The binder covers a patch of beta strands and adjoining loops on the target, a DUF2147 domain-containing protein from Rhodobacterales. The binder is a nanobody, and it meets this surface with its three CDR loops and part of its framework.

Target sequence: MKKYLAIAVLLIATAGTAMANSPTGIWQLHRSKTNGIDHLNVQFGACGNAVCARIIEAIGVNGRPVASYPHVGKTIIRNMVHQGGGKYAGGTIWDPRRDKTFALEMQVRGGRIRAEACANAVLCRSFRWSRIR

Starting binder: QVQLQESGGGLVQAGGSLRLSCAASGSIGRIIATGWYRQAPGKEREQVAGILRFGNIFYADSVKGRFTISRDNDTVYLQMNSLKPEDTAVYYCAAMGILRADETSHTAYWGQGTQVTVSS

Predicted starting complex, target first:
């Protein structure tokens, strides 16, 4: 078992590489703290040759899940194509509060994503998102 | 600071083509989006096309299929084909920059503009 731990360390290094280069997993997407929502937990996964994210729960400003949140299960991020080096582009993010969709670009590094959501070339917002799992 | 220098405007007959260039210099590593805007006399400034740092592209509906935005290093281009008199305007290069690496504050930088005139 201890000698297979060295093989498991290699697999851990592979998982660490996936976390460094890939958004796959569960993330906190911090949003404006309006309507009592602090953040969304989302799950990134494959969608064709791209990466998408689905809302798995909303967390209230009190730190508790919001059971009445109507958008659990819906896709919030679509069609993010890997550009190399942890860069993802070509896709979109949906703002459930405004029911508006924006162009999205992401840089994944370790347990962090830096994201830019843009309505046009001079109307952008930057976000930093953190991995949970 | 970011400086933007446009070139390539001029007079062209309807159906013709022009290629606008926007060279960026200065603190360009913090630019997250670059685009072309235009303003005709008596009208509001409008986005024509934009390109984000990792390659997402925008076009106004009025120019789709006729205009192409592209980027080569720190220069952004607008290829304008099948030009119409309605495309006559001052064309501005604009860029969106973040003020600090980890900040959400943004600022826009604008070029001085280049005149495009399409004669019928």
């Amino acid at each position: 078992m201890k000698k297979y731990l060295a093989i498991a360390v290699l697999l851990i290094a592979t998982a660490g590489t996936a976390m460094a280069n890939s958004p796959t997993g569960i993330w906190q997407l911090h949003r404006s703290k309006t309507n009592g929502i602090d953040h969304l937990n989302v799950q990134f996964g494959a969608c064709g040759n791209a990466v998408c994210a689905r809302i798995i729960e909303a967390i209230g400003v009190n730190g508790r899940p919001v059971a009445s949140y109507p958008h659990v299960g819906k896709t919030i991020i679509r069609n993010m194509v890997h550009q190399g080096g942890g860069k993802y582009a070509g896709g979109t993010i949906w703002d459930p509060r405004r029911d508006k969709t924006f162009a999205l670009e992401m840089q994944v590094r370790g347990g962090r994503i830096r994201a830019e959501a843009c309505a046009n070339a001079v109307l952008c917002r930057s976000f930093r998102w953190s991995r949970i799992r | 600071q970011v400086q933007l220098q446009e070139s390539g405007g001029g007079l062209v007959q309807a159906g013709g083509s022009l290629r606008l260039s926007c060279a960026a210099s200065g603190s360009i590593g913090r630019i997250i989006a670059t685009g072309w805007y235009r303003q005709a006399p008596g009208k509001e400034r409008e986005q024509v096309a934009g390109i984000l740092r990792f390659g997402n592209i925008f076009y106004a509906d009025s120019v789709k299929g006729r205009f192409t935005i592209s980027r080569d290093n720190d220069t952004v281009y607008l290829q304008m084909n099948s030009l119409k008199p309605e495309d006559t305007a001052v064309y501005y290069c604009a860029a969106m920059g973040i003020l600090r690496a980890d900040e959400t504050s943004h600022t826009a930088y604008w070029g001085q503009g280049t005149q495009v005139t399409v004669s019928s």

Every structure and outcome here reflects a computer model's view of the interface, and none comes from the lab. Residues are numbered sequentially along each chain, without an antibody numbering scheme. Each round makes one replacement in the parent, meaning the best design so far.

## Round 1: position 96

Q: The binder's M96, in CDR3, rests against the target's V122 and C124. Does changing M to A at position 96 make this a weaker binder?

A: Not weaker; it is predicted to be stronger, and this design becomes the parent. A96 keeps both contacts and adds a backbone-to-backbone hydrogen bond with the target's A121, although the binder's F58 loses touch with the target's C118 and A119. The smaller side chain probably lets the two backbones draw closer.

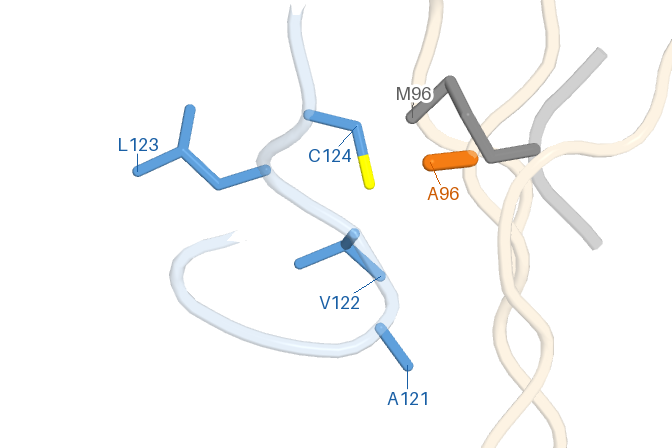
M to A at position 96 beside the target's A121, V122, L123 and C124, with the old side chain gray, the new one orange and target residues blue. Throughout, dashed lines are the polar contacts of just the one model drawn; the text goes by what most predictions agree on, which may be fewer bonds.

## Round 2: position 52

Q: The binder's L52, in CDR2, lies against the target's E105 and C118. Does L to M at position 52 tend to improve or spoil binding?

A: It is predicted to improve it, and the replacement is carried forward. M52 keeps those contacts and also reaches the target's A103 and E116. Methionine is unbranched and flexible, which may let it spread across the strands while remaining largely nonpolar.

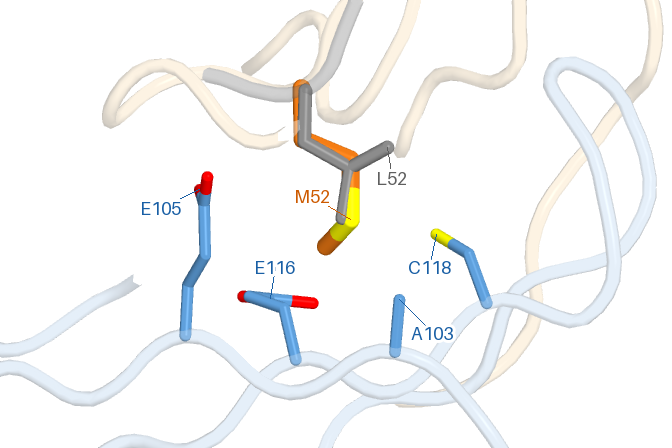
L to M at position 52, with the target's A103, E105, E116 and C118.

## Round 3: position 106

Q: The binder's H106, in CDR3, touches the target's C124, R125 and S126, hydrogen bonding to S126 and the C124 backbone. Does H to I at position 106 improve binding?

A: No, the prediction is roughly neutral, so the parent stays. I106 still touches C124 and R125, but its side chain cannot form hydrogen bonds. Gains elsewhere, including a salt bridge from the binder's R30 to the target's E116, may offset the loss.

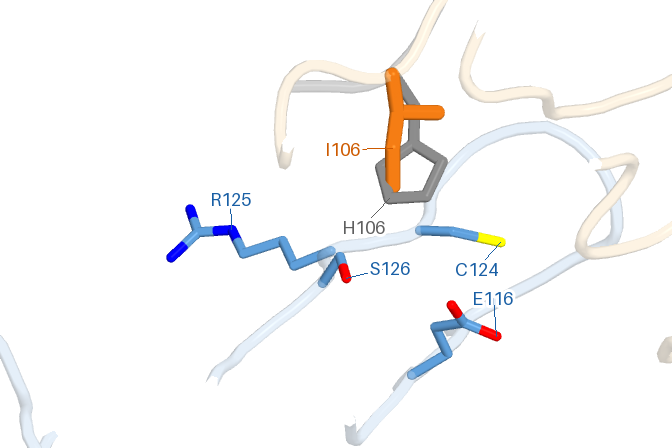
H to I at position 106, with the target's E116, C124, R125 and S126.

## Round 4: position 52

Q: The binder's M52 spans the target's A103, E105, E116 and C118. If we changed M to R at position 52, would binding suffer?

A: Yes, predicted binding suffers badly, and M52 stays. R52 touches A103, E105 and C118 and hydrogen bonds to the E116 backbone, but forms no salt bridge with either glutamate. The binder's Y37 and N56 also lose hydrogen bonds. A bulky charged group seems a poor fit here, despite the acidic neighbors.

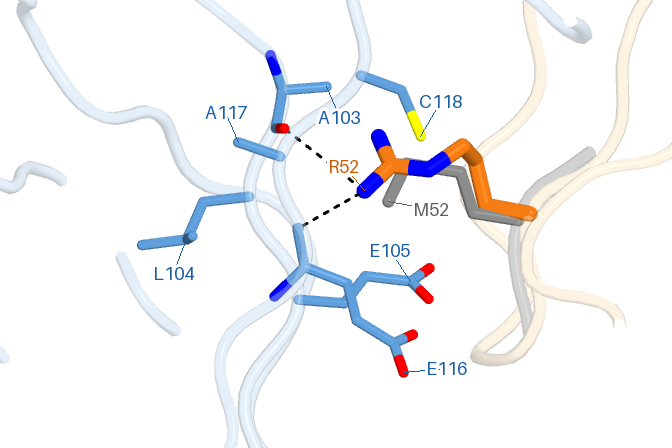
M to R at position 52, with the target's A103 to E105 and E116 to C118.

## Round 5: position 58

Q: The binder's F58, in CDR2, sits against the target's A103 and N120. Could F to W at position 58 give a tighter hold?

A: No, the modelled hold stays similar, and the parent is kept. W58 retains N120 and trades A103 for the target's A121. The larger ring appears to shift the contact without adding to it.

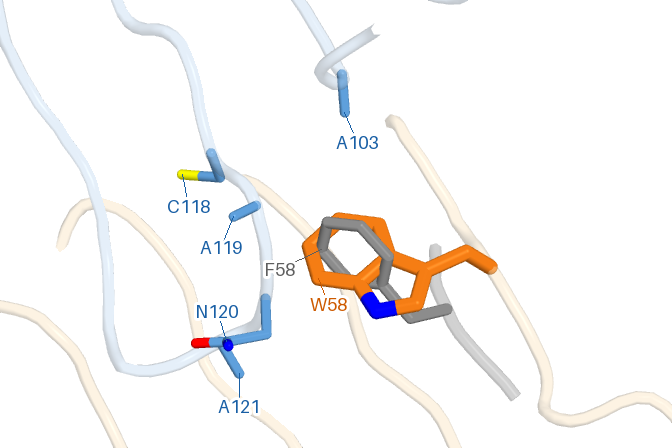
F to W at position 58, with the target's A103 and C118 to A121.

## Round 6: position 52

Q: The binder's M52 touches the target's A103 and C118 as well as E105 and E116. Should I expect M to K at position 52 to leave binding intact, or change it?

A: Expect a large change for the worse, so M52 remains. The model cannot place this variant on the target with confidence, leaving no new contacts to interpret. Lysine is unbranched like methionine, so taken with the arginine result, this suggests that partly burying a positive charge here is costly.

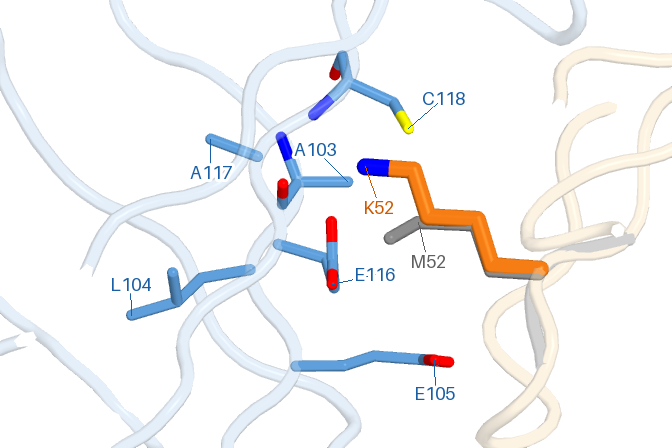
M to K at position 52, laid onto the parent's pose, with the target's A103 to E105 and E116 to C118.

## Round 7: position 50

Q: The binder's G50, in CDR2, only grazes the target's A121. Does G to I at position 50 weaken binding?

A: Yes, the prediction is a far weaker binder, and G50 stays. I50 meets the target's N120 and A121, but the binder's A33, M52 and F58 lose their contacts with the target's A121, E116 and N120, respectively. Glycine probably leaves room for the target's loop, which a branched side chain crowds.

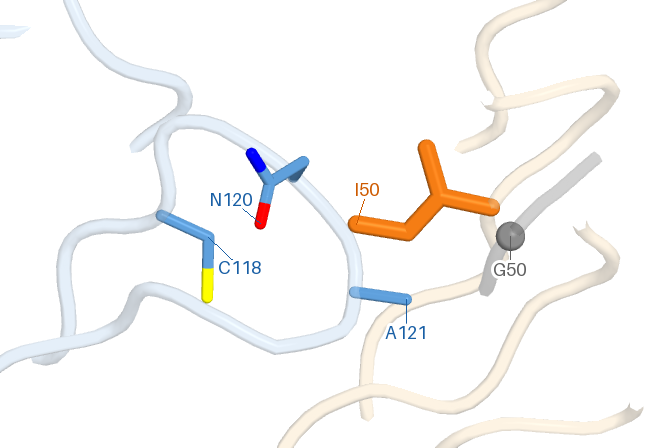
G to I at position 50, with the target's C118, N120 and A121.

## Round 8: position 104

Q: The binder's T104, in CDR3, shares a backbone hydrogen bond with the target's S126. Is T to V at position 104 likely to help or harm binding?

A: It seems to do neither in the model, so the parent stands. V104 leans on the target's R125 instead, and the binder's H106 shifts from R125 toward the target's L123. This part of CDR3 apparently has more than one comparable arrangement.

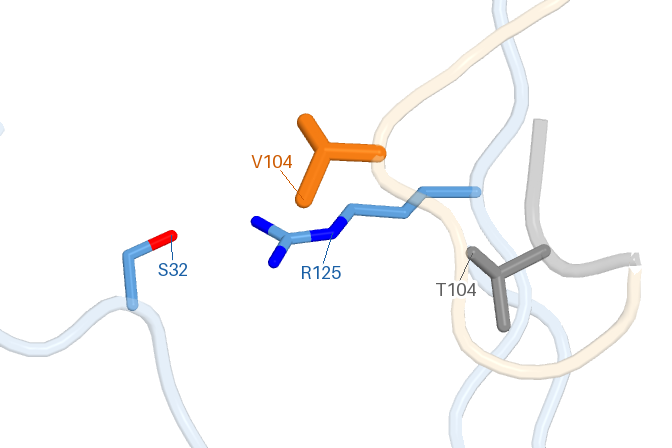
T to V at position 104, with the parent laid onto the new pose and the target's S32 and R125 drawn.

## Round 9: position 30

Q: The binder's R30, in CDR1, has no consistent contact with the target. Does R to F at position 30 improve binding?

A: No, the computed effect is roughly neutral, and R30 is kept. F30 finds no lasting partner either, while the binder's H106 moves toward the target's V122 and L123. An aromatic ring presumably offers little without a surface to rest on.

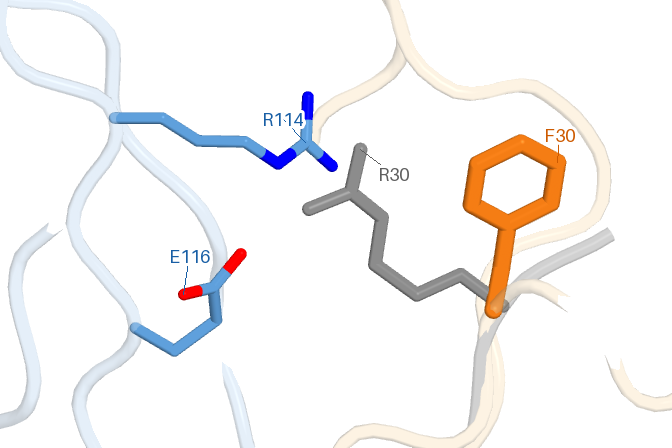
R to F at position 30, with the target's R114 and E116.

## Round 10: position 108

Q: The binder's A108, in CDR3, touches the target's V122. Would binding suffer with A to L at position 108?

A: Yes, it is predicted to suffer, and A108 stays. L108 still touches V122, but the binder's Q47 and A96 lose their hydrogen bonds to the target's A121 backbone, and A96 parts from the target's C124. The extra bulk likely nudges the target's loop out of its seat.

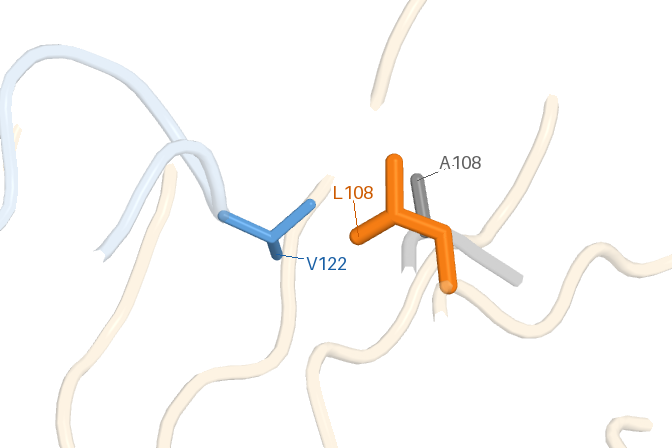
A to L at position 108, with the target's V122.

## Round 11: position 54

Q: The binder's F54, in CDR2, covers the target's K87, E105, M106 and Q107, and its backbone hydrogen bonds to E105. Could F to W at position 54 tighten the hold?

A: No, the predicted hold is similar, so the parent continues. W54 makes the same contacts, while those of the binder's nearby N56 rearrange. There seems to be room for a larger ring but little reward for it.

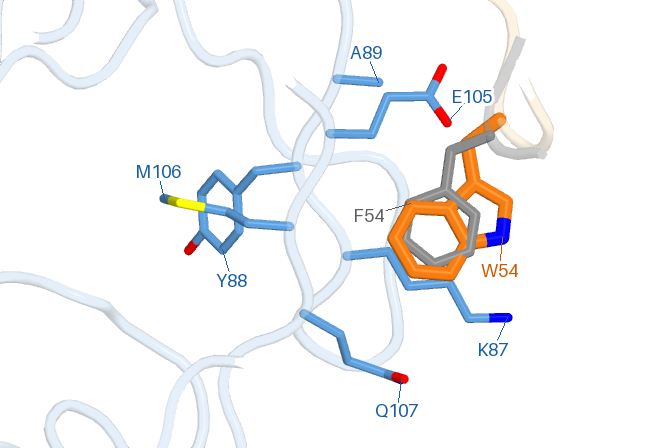
F to W at position 54, with the target's K87 to A89 and E105 to Q107.

## Round 12: position 30

Q: The binder's R30 has no regular partner on the target. Should I expect R to Y at position 30 to preserve binding or alter it?

A: Expect it to stay intact, with the parent unchanged. Y30 also fails to settle on the target, and the binder's H106 shifts as it does with phenylalanine. The added hydroxyl appears to bring nothing at this peripheral position.

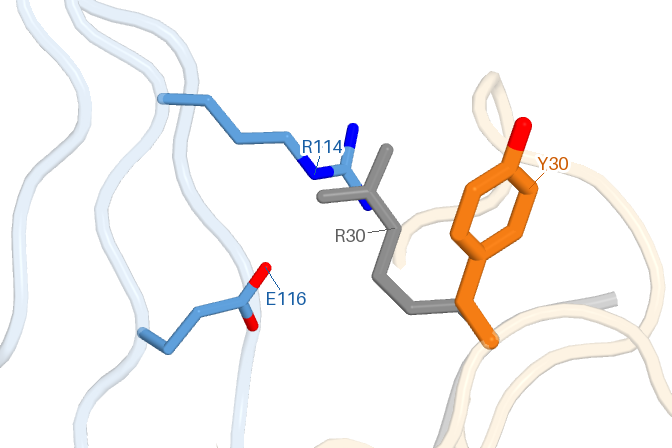
R to Y at position 30, with the target's R114 and E116.

## Round 13: position 54

Q: The binder's F54 lies across the target's K87, E105, M106 and Q107. Does F to L at position 54 make a weaker binder?

A: Not weaker, just equivalent in the prediction, and F54 is retained. L54 gives up M106 and Q107 but keeps K87, E105 and the backbone hydrogen bond. The ring seems dispensable, though a new salt bridge from the binder's R53 to the target's E116 may compensate.

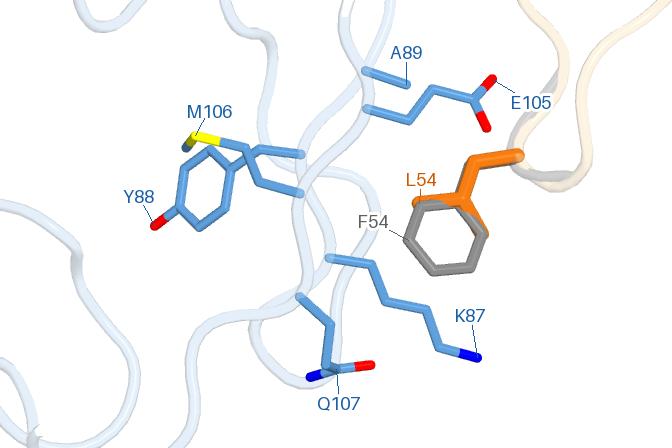
F to L at position 54, with the target's K87 to A89 and E105 to Q107.

## Round 14: position 32

Q: The binder's I32, in CDR1, rests on the target's E116 and C124. Does I to V at position 32 tend to improve or spoil binding?

A: Neither, according to the model, so I32 stays. V32 reaches the same residues, which suggests that isoleucine's extra carbon contributes little.

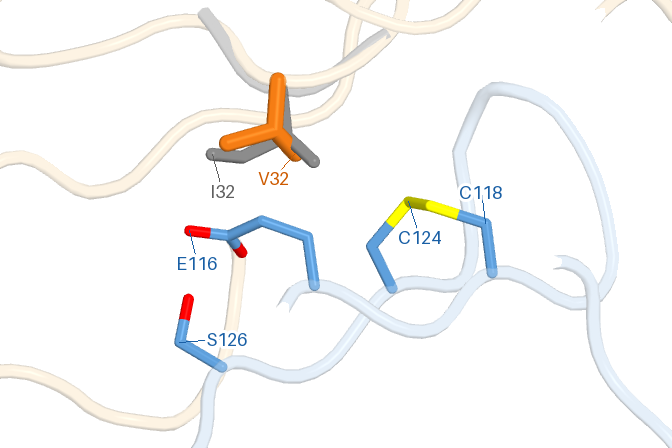
I to V at position 32, with the target's E116, C118, C124 and S126.

## Round 15: position 55

Q: The binder's G55, in CDR2, hydrogen bonds through its backbone to the target's E105. Does G to Y at position 55 improve binding?

A: No, it is computed to be about neutral, and the parent is kept. Y55 preserves that bond, and its ring adds no contact, probably because it points away. At the target's E116, the binder's R30 and R53 gain salt bridges while M52 loses touch.

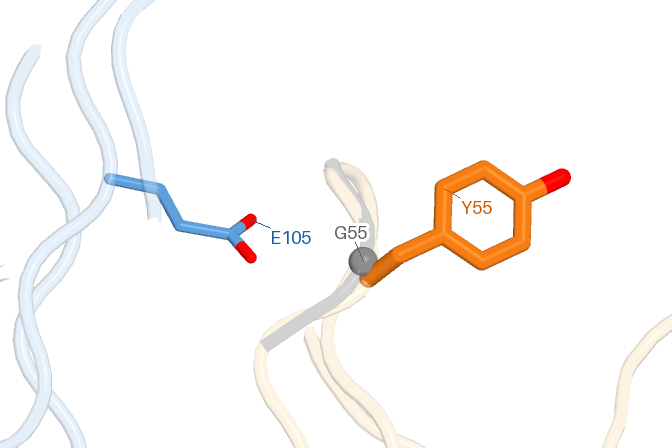
G to Y at position 55, with the target's E105.

## Round 16: position 101

Q: The binder's A101, in CDR3, just brushes the target's R114. If we changed A to R at position 101, would binding suffer?

A: No, predicted binding holds steady, and the parent stays. R101 makes no persistent contact with the target. Its long side chain can probably turn toward solvent, avoiding the like charge of R114.

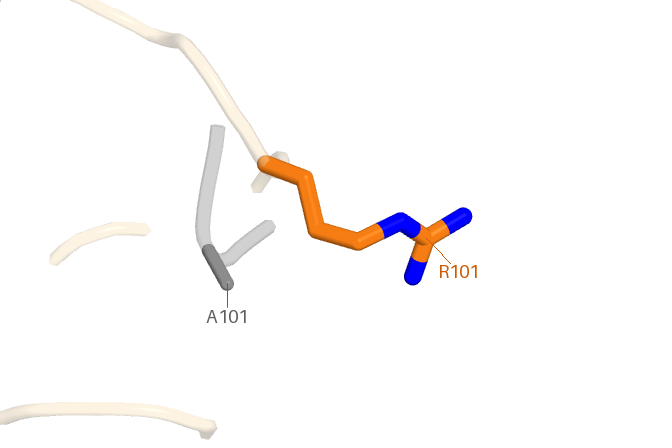
A to R at position 101, with no target residue close enough to be drawn.

## Round 17: position 54

Q: The binder's F54 contacts the target's K87 and E105 to Q107. Could F to Y at position 54 give a tighter hold?

A: No, the modelled hold is much the same, so F54 remains. Like leucine, Y54 keeps K87 and E105 but lets go of M106 and Q107. Every variant tried here preserves the backbone hydrogen bond to E105, which may matter more than side-chain shape.

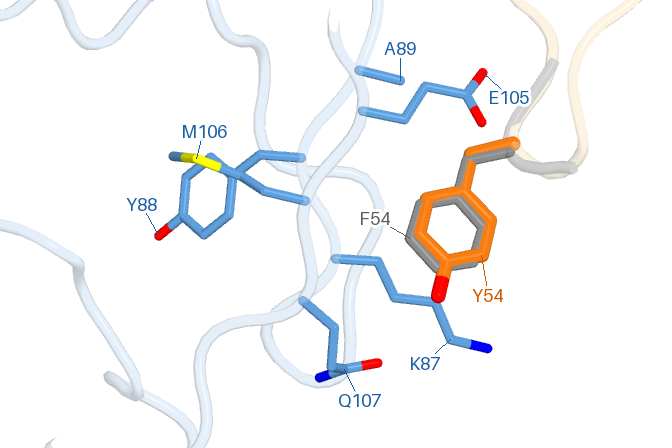
F to Y at position 54, with the target's K87 to A89 and E105 to Q107.

## Round 18: position 101

Q: The binder's A101 makes only glancing contact with the target's R114. Should I expect A to S at position 101 to leave binding intact, or change it?

A: Expect it to remain intact, and the parent stands. The S101 backbone hydrogen bonds to the target's R114 and R128, while the binder's H106 loses its hydrogen bond to the target's S126. Such exposed bonds compete with water and may be worth little.

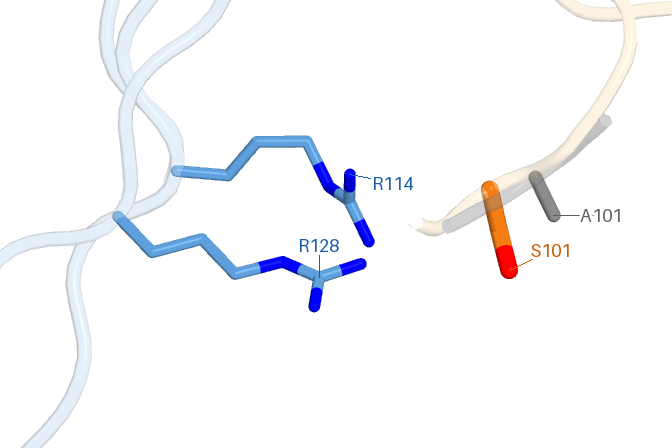
A to S at position 101, with the target's R114 and R128.

## What this target wants

The best design comes from round 2 and carries M to A at position 96 and L to M at position 52. It is predicted to bind far better than the start, with a confidently modelled interface.

Final binder: QVQLQESGGGLVQAGGSLRLSCAASGSIGRIIATGWYRQAPGKEREQVAGIMRFGNIFYADSVKGRFTISRDNDTVYLQMNSLKPEDTAVYYCAAAGILRADETSHTAYWGQGTQVTVSS

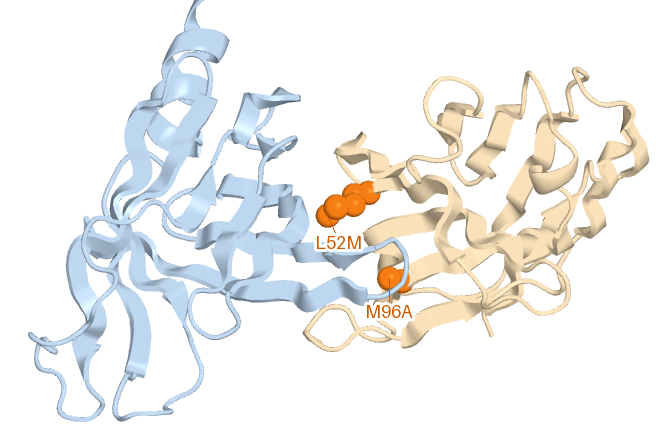
The whole final complex, with the target pale blue, the binder pale orange and the side chains that differ from the start as orange spheres.

The predictions favor a close fit around the target's N120 to C124. The binder's Y37, Q47 and W110, never varied here, help cradle this stretch. Its positions 50, 96 and 108 do best when small, with glycine, alanine and alanine preferred over the larger residues compared.

On the neighboring strands, the predictions favor a flexible, uncharged methionine at binder position 52, spanning the target's A103, E105, E116 and C118. The backbone of binder residues 53 to 56 hydrogen bonds to the target's E105 and looks worth preserving. Position 54 accepts leucine or an aromatic residue, position 58 either ring tried, and position 32 isoleucine or valine. The replacements at 30, 55, 101, 104 and 106 make little predicted difference.

The things to avoid, by these predictions, are a positive charge at binder position 52, however inviting the target's glutamates look, and added bulk around the target's A121 and V122.